User: The target is an ESAT-6-like protein from Nocardia: MGEVEGDAAESSDSGGVVEVAPDAVRAVARLISQAGTELRSALESVSGEVKSLLESGWSGPAATRFTRGWTETRDSGAEILSALTDLAEALRRAAGVYESTEDTSTTQFNSLKL
The starting nanobody, numbered sequentially, is: EVQLVESGGGLVRAGGSLRLSCAASLRTDSFLISAMGWFRQDPGKEREFVAAISASGRRTSYPDSVKGRFTISKDNARNAVYLQMNNLKPEDTAVYYCAVRAIDYDTFSPFVYWGQGTQVTVSS

Computed backbone of the complex, before any changes:
């Protein structure tokens, strides 16, 4: 009579079970960090190409309009990257993974509060 | 590396206004500025958050103690951030520090650069 009694009962009671939630939360945090890595690489790559283009001597109204649009794009990308970084950190903290109190004075600088 | 230079501090009567400026001097293009802001500190106390603005300028944040009186803004064409402080109170007396939150292209880790501080004194 020592059959798999525990298996069936345990699976039905998993709603809100902490051991599942921390692993799932950490997995999402990793995916968000990876998306941030990809965005950072893209912004860095495009910034380099744009810098070369503007240093080529291109000028005039079209260059001015491009520079304005690029500046908005870069700044929006940086804001998204910051939000992704902070969201991943918040998820790691919620999952009970390491995070110190050393940045308490700058926590509200965190873009999740913006 | 980023160097931050604050200006615009000084002595003002209660109810008055001041505008702080912070110019960022970038030594390298190896990072993105994700946010800019202001903090303040009295001697012997913890540093207190005052205002922040996102890189795009579309989002701002203030604690209740200054909300409605202080306005942060930035110049998109420059690496500069400003703090307009209206209806100043003696409680606002502190050293005000400009801060820049950056994300290093190489490490993903955010870090904060701090200015030297500018004194604001509000006399009653």
């Amino acid at each position: 009579m020592g059959e798999v009694e525990g298996d069936a009962a345990e699976s039905s009671d998993s709603g809100g079970v902490v051991e599942v939630a921390p692993d799932a939360v950490r997995a999402v945090a990793r995916l968000i960090s990876q998306a941030g890595t990809e965005l950072r690489s893209a912004l860095e790559s495009v910034s380099g190409e744009v810098k070369s283009l503007l240093e080529s001597g291109w000028s005039g109204p079209a260059a001015t309009r491009f520079t304005r649009g690029w500046t908005e794009t870069r700044d929006s990308g940086a804001e998204i990257l910051s939000a992704l970084t902070d969201l991943a950190e918040a998820l790691r903290r919620a999952a009970g993974v390491y995070e110190s109190t050393e940045d308490t004075s700058t926590t509200q600088f965190n873009s999740l509060k913006l | 590396e980023v160097q931050l230079v604050e200006s615009g501090g000084g002595l003002v009567r209660a109810g008055g206004s001041l505008r702080l400026s912070c110019a960022a001097s970038l030594r390298t293009d190896s990072f993105l500025i994700s946010a800019m802001g202001w903090f303040r500190q009295d001697p012997g106390k913890e540093r207190e958050f005052v205002a922040a603005i996102s890189a795009s300028g579309r989002r701002t944040s203030y604690p209740d103690s200054v909300k409605g009186r202080f306005t942060i803004s930035k110049d998109n064409a420059r690496n500069a951030v400003y703090l307009q402080m209206n209806n100043l109170k003696p409680e606002d007396t502190a050293v005000y520090y400009c801060a820049v939150r950056a994300i290093d292209y190489d490490t993903f880790s955010p870090f904060v650069y701090w200015g030297q501080g500018t004194q604001v004194t509000v006399s009653s």

Expert: All structures and effects described here are a model's predictions, plausible but unverified by measurement.

User: What is your verdict on the binder replacements S34->H, A99->V and R101->Y: help, hindrance or neither?

Expert: A predicted hindrance. Neither the start nor this CDR1 and CDR3 mutant docks convincingly, so contacts cannot explain it. The start remains the template, meaning the best design so far.

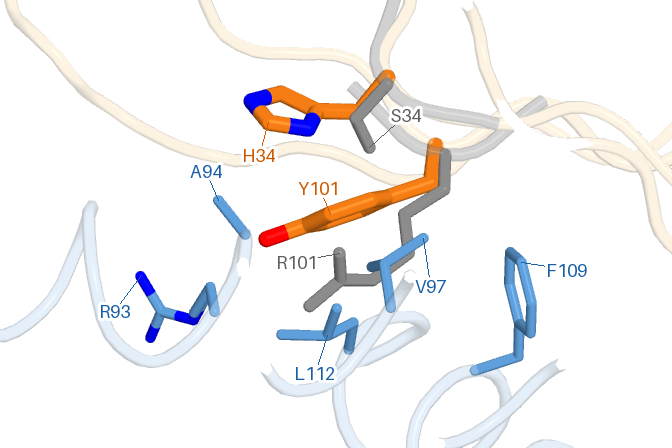
R101->Y and S34->H near target F109 and L112, with old side chains gray, new ones orange and target residues blue. Dashes in these pictures mark polar contacts in a single prediction; only those that persist from model to model count as bonds in the text.

User: Gain, loss or no change from S54->M and I103->R?

Expert: A predicted loss. These CDR2 and CDR3 replacements also leave no reliable pose to interpret.

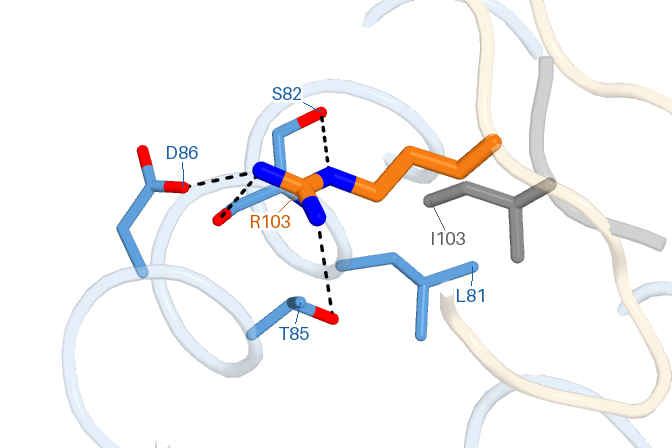
I103->R near target S82, T85 and D86.

User: What is the expected binding outcome of R59->Y and R101->F?

Expert: Probably diminished binding. Aromatic rings replace arginines in CDR2 and CDR3, and the binder's placement stays uncertain.

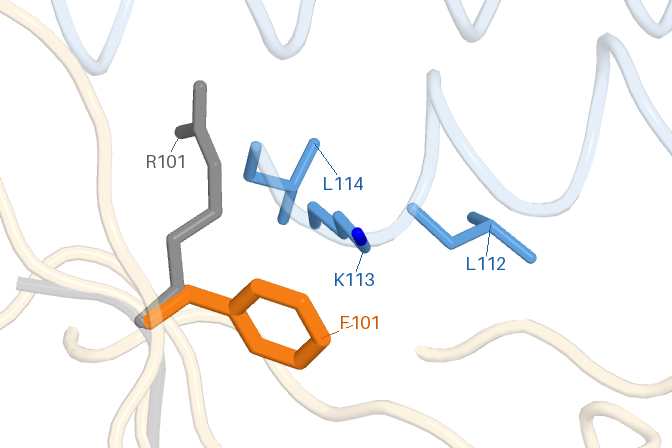
R101->F near target L112, K113 and L114.

User: Do S109->E and P110->R help or hinder?

Expert: A predicted help, and this mutant becomes the template. A credible pose appears, with CDR3's R110 lying against target T85 and forming a salt bridge with D86, which proline cannot do. Binder E109 only grazes target R40, so the arginine may matter more, though neither is tested alone.

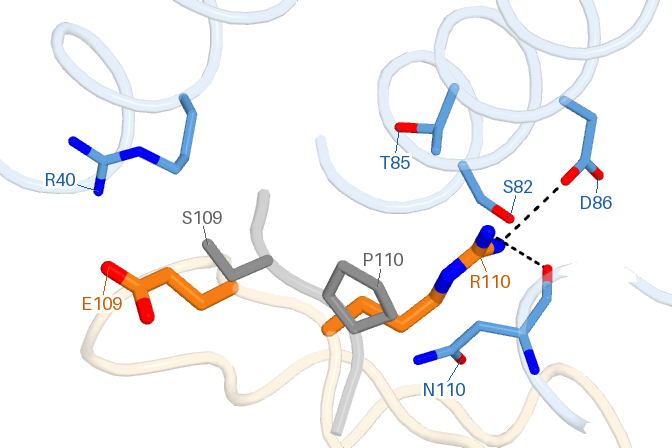
P110->R and S109->E with target R40, T85 and D86.

User: Gain or loss from A35->G, S54->G and D106->G?

Expert: A large predicted loss, with no dependable pose left. In the template, A35 rests on target F109, S54 on target L114, and D106 brushes target E44. Glycines may remove packing and loosen all three loops.

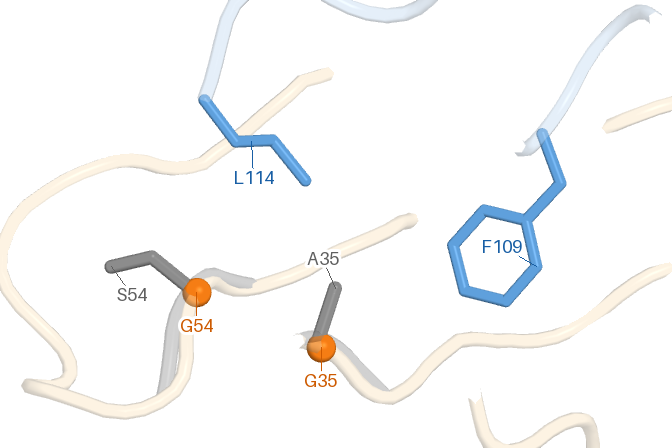
A35->G and S54->G with target F109 and L114.

User: What should I expect from Y105->D, T107->A and F108->H in CDR3?

Expert: Probably diminished binding, and the pose shifts. Binder Y105 gives up target R74, D75 and A78; its aspartate pairs with R40 but sits near the like-charged E44. Binder position 107 loses a backbone hydrogen bond to target R40. H108 abandons the phenylalanine's broad seat on target R40, L43, E44, S47, R74 and A78. Losing that aromatic packing is a plausible cause.

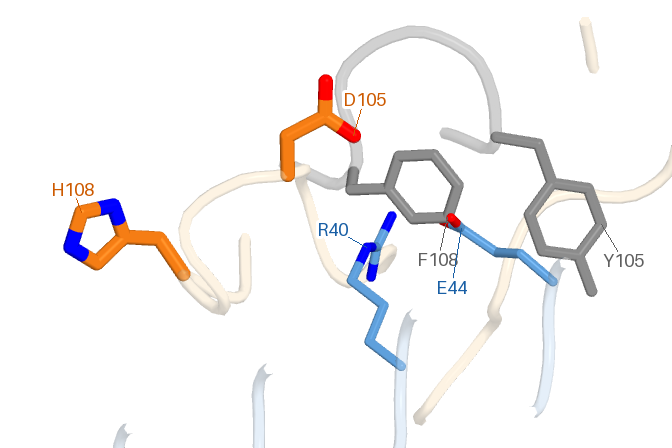
F108->H and Y105->D with target R40 and E44.

User: Your verdict on R59->M, T60->W and T107->Y?

Expert: A large predicted hindrance, and docking becomes unreliable. In the template, CDR2's R59 leans on target L114, T60 skims it, and T107's backbone bonds to target R40. The new rings may be too bulky.

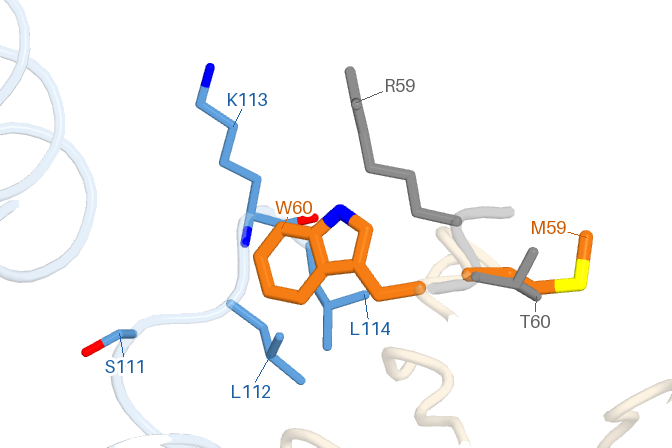
T60->W and R59->M near target L112 and L114.

User: Gain, loss or no change from L32->R and T107->I?

Expert: No change is predicted, so the template stays. CDR1's position 32 trades packing on target A78 and E79 for an unfavorable approach to R74. I107 loses the backbone bond to target R40, but binder F108 takes it up and R110 adds packing, perhaps compensating.

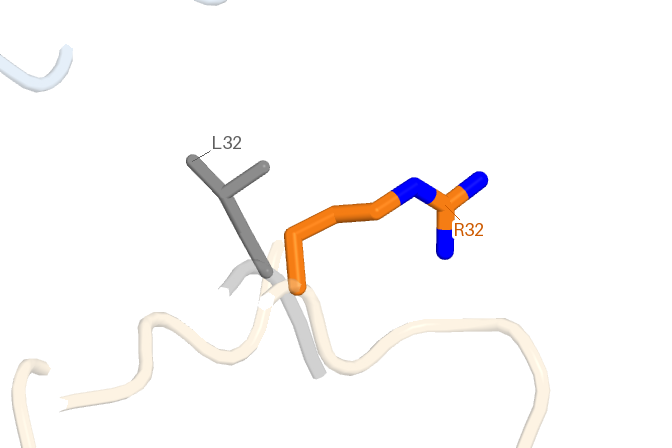
L32->R, with no target residue close enough to draw.

User: What is the expected outcome of D29->E and A55->R?

Expert: Probably much improved binding, making this the template. CDR2's A55 has no lasting contact, whereas R55 reaches target E79 for a salt bridge. Binder R110 also gains a hydrogen bond to target S82's backbone. CDR1's E29 loses the aspartate's backbone bond to target R74, so the new charge pair is the likelier cause.

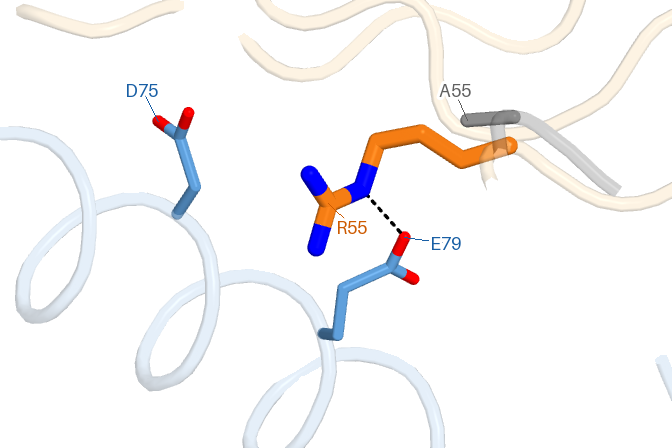
A55->R with target D75 and E79.

User: Are S61->W, R101->Q and D106->E a help or a hindrance?

Expert: A large predicted hindrance, leaving no trustworthy pose. In the template, CDR2's S61 skims target L112 and L114, R101 lies on target F109, and D106 brushes target E44. Tryptophan might crowd the leucines, but the three effects cannot be separated.

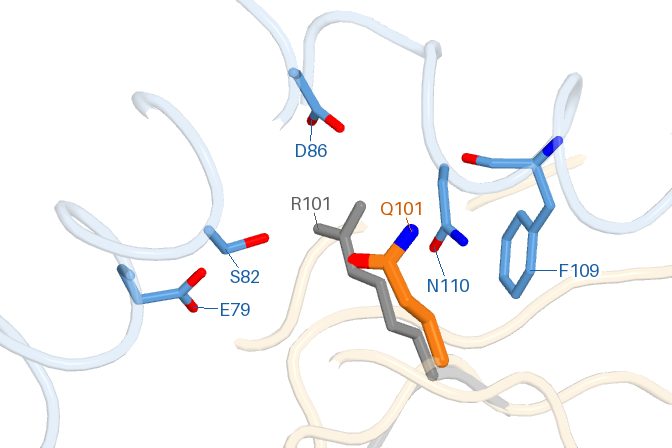
R101->Q near target F109 and N110.

User: Gain or loss from S34->L, A35->L and R101->Q?

Expert: A predicted gain, and the new template. L35 extends alanine's contact with target F109 to L114, suiting this hydrophobic patch. Q101 keeps target F109 and adds a hydrogen bond to N110, while L34 only grazes target E79 and S82. These gains apparently outweigh lost packing by binder L32, A52 and S54. Glutamine alone therefore seems unlikely to explain the previous mutant's fall.

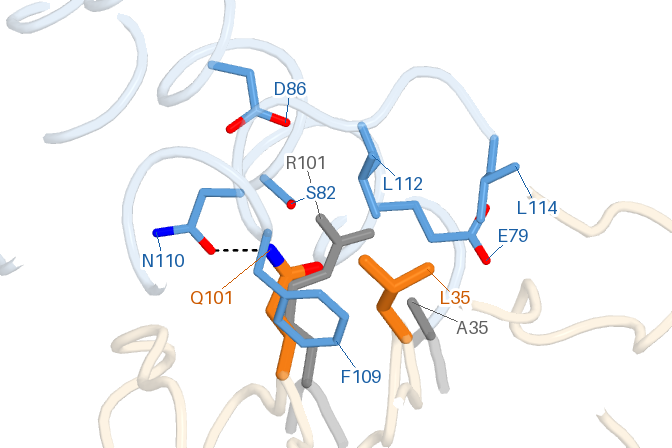
R101->Q and A35->L with target F109, N110 and L114.

User: What do you expect from L32->S and Y105->L?

Expert: Probably much diminished binding. S32 loses leucine's packing on target D75. L105 still rests on target R74 but loses tyrosine's hydrogen bonds to R74 and D75, suggesting that hydrophobic bulk alone is insufficient there.

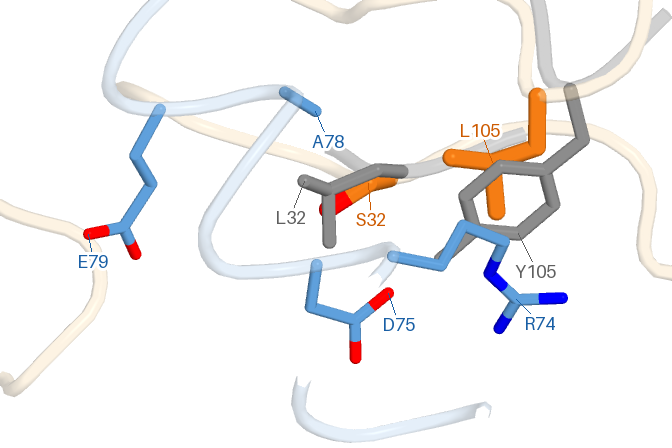
Y105->L and L32->S with target R74 and D75.

User: Help, hindrance or neither from A99->P, Y105->A and T107->V?

Expert: A large predicted hindrance. P99 still meets target F109, and V107 skims target R40 and E44 as threonine does. A105 loses both hydrogen bonds, the clearest suspect, though proline could also strain CDR3.

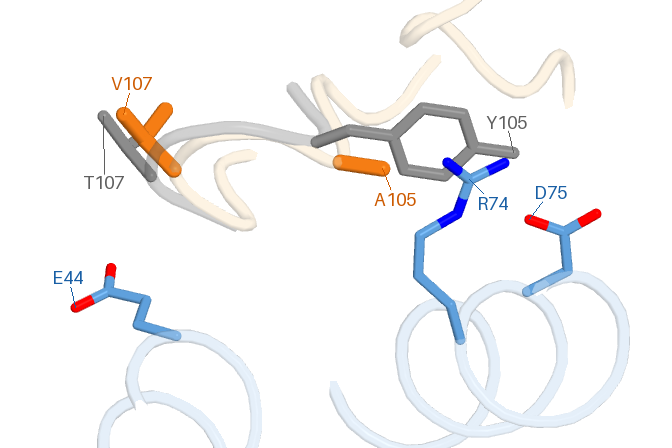
Y105->A and T107->V with target E44, R74 and D75.

User: Gain, loss or no change from S54->G and S61->L?

Expert: No predicted change, so neither is kept. Position 54 hardly reaches target L114 either way. L61 settles against that leucine, but binder framework F49 loses target Q108, possibly cancelling the benefit.

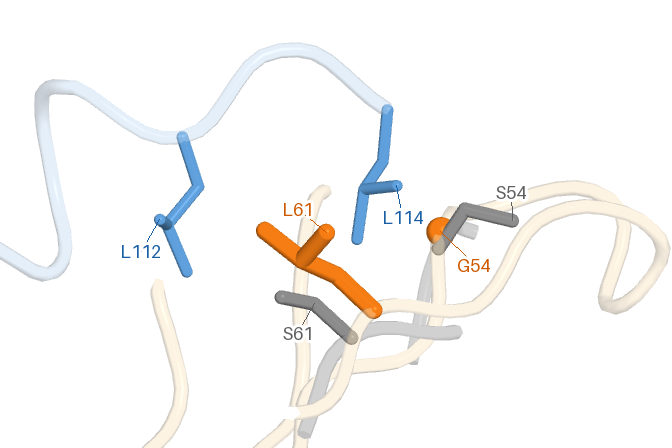
S61->L and S54->G with target L112 and L114.

User: What is the expected outcome of S61->T and F108->W?

Expert: Probably unchanged binding, and the template stands. T61 meets target L114. W108 keeps most of phenylalanine's seat, losing target S47 but adding A78, L81 and a backbone bond to R40. Binder Y105 loses its bond to target R74, and F49 again loses Q108. The larger ring seems tolerated.

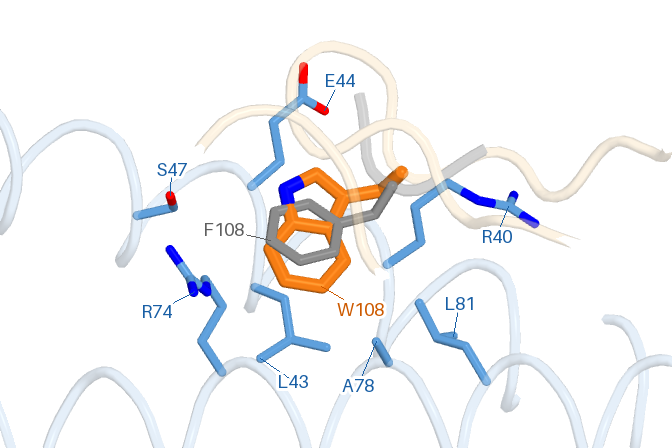
F108->W with target R40, L43, E44, R74, A78 and L81.

User: Your verdict on L35->I and Y105->P?

Expert: A predicted hindrance. I35 keeps target F109 and L114, although binder Q101 slips off F109. P105 only brushes target S47 and R74, so tyrosine's missing bonds may again be responsible.

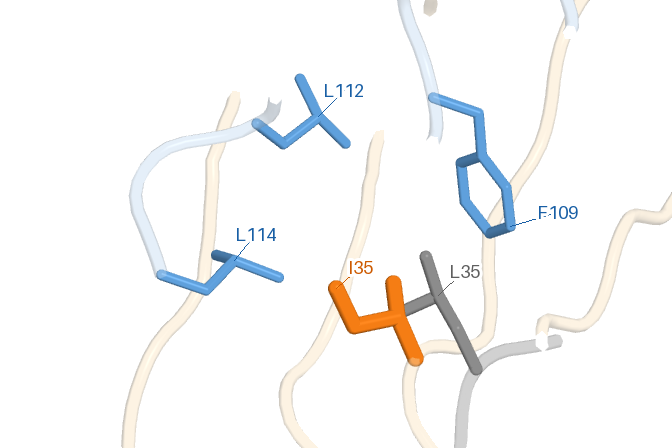
L35->I with target F109, L112 and L114.

User: Gain or loss from A52->L and V112->I?

Expert: A predicted loss. CDR2's L52 presses more closely than alanine on target F109 and L112, and CDR3's I112 keeps valine's contacts with target T106 and F109. However, binder framework W114 loses its hydrogen bond to target T106, perhaps because the extra bulk displaces it.

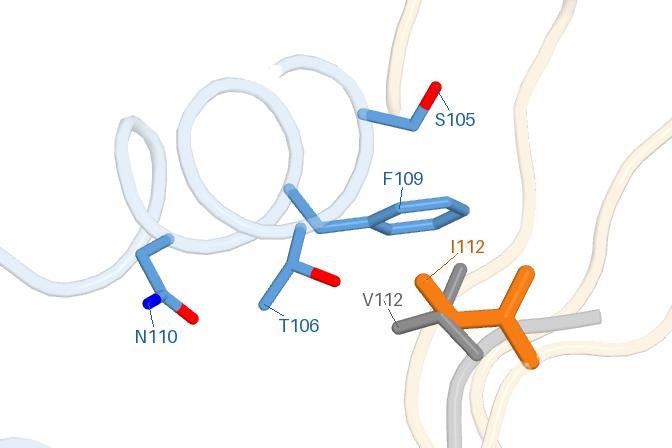
V112->I with target T106 and F109.

User: What should I expect from G37->D, Y105->H and D106->S?

Expert: Probably much diminished binding. D37 puts a charge where glycine skims hydrophobic target F109, and binder L35 loses both F109 and L114. H105 stays on target R74 but swaps tyrosine's hydrogen bonds for a backbone bond to S47. S106 still just brushes target E44. Either disrupted patch could explain the drop.

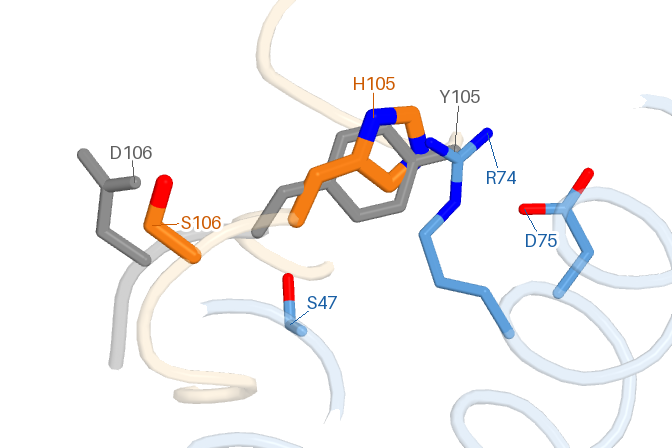
Y105->H and D106->S with target S47, R74 and D75.

User: Which design comes out best?

Expert: The one carrying D29->E, S34->L, A35->L, A55->R, R101->Q, S109->E and P110->R, predicted to bind far better than the start: EVQLVESGGGLVRAGGSLRLSCAASLRTESFLILLMGWFRQDPGKEREFVAAISRSGRRTSYPDSVKGRFTISKDNARNAVYLQMNNLKPEDTAVYYCAVQAIDYDTFERFVYWGQGTQVTVSS

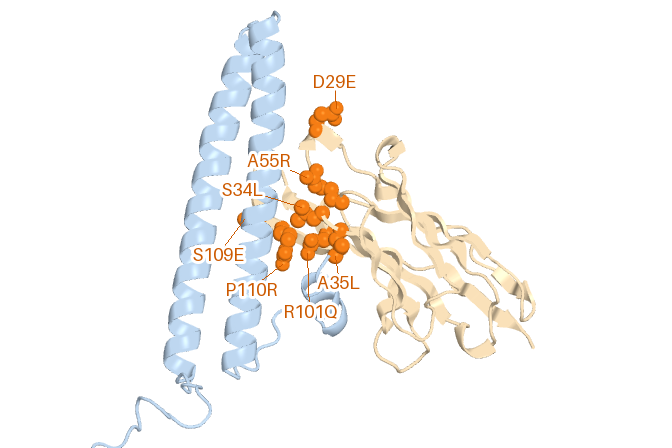
The final complex, with the target pale blue, the binder pale orange and changed side chains as orange spheres.

User: What does this target want from a binder?

Expert: On the target's helical face, the predictions favor arginines at binder 55 and 110 to pair with E79 and D86. They also favor a large aromatic at binder 108 against target R40, L43, E44 and R74, and tyrosine at 105 to hydrogen-bond with target R74 and D75.

Near the target's C-terminus, they favor snug, mostly hydrophobic packing. Binder L35, F39, A99 and V112 surround target F109, while F49 and R59 cover target L112 and L114. Binder Q101 and W114 add hydrogen bonds to target N110 and T106.

They disfavor replacing binder Y105, since every mutant that does so fares worse. Charge at binder 37, added bulk at 52 and 112, tryptophan at 60 or 61, and several new glycines at once also look risky. All these replacements come in combinations, so their individual effects remain inferences.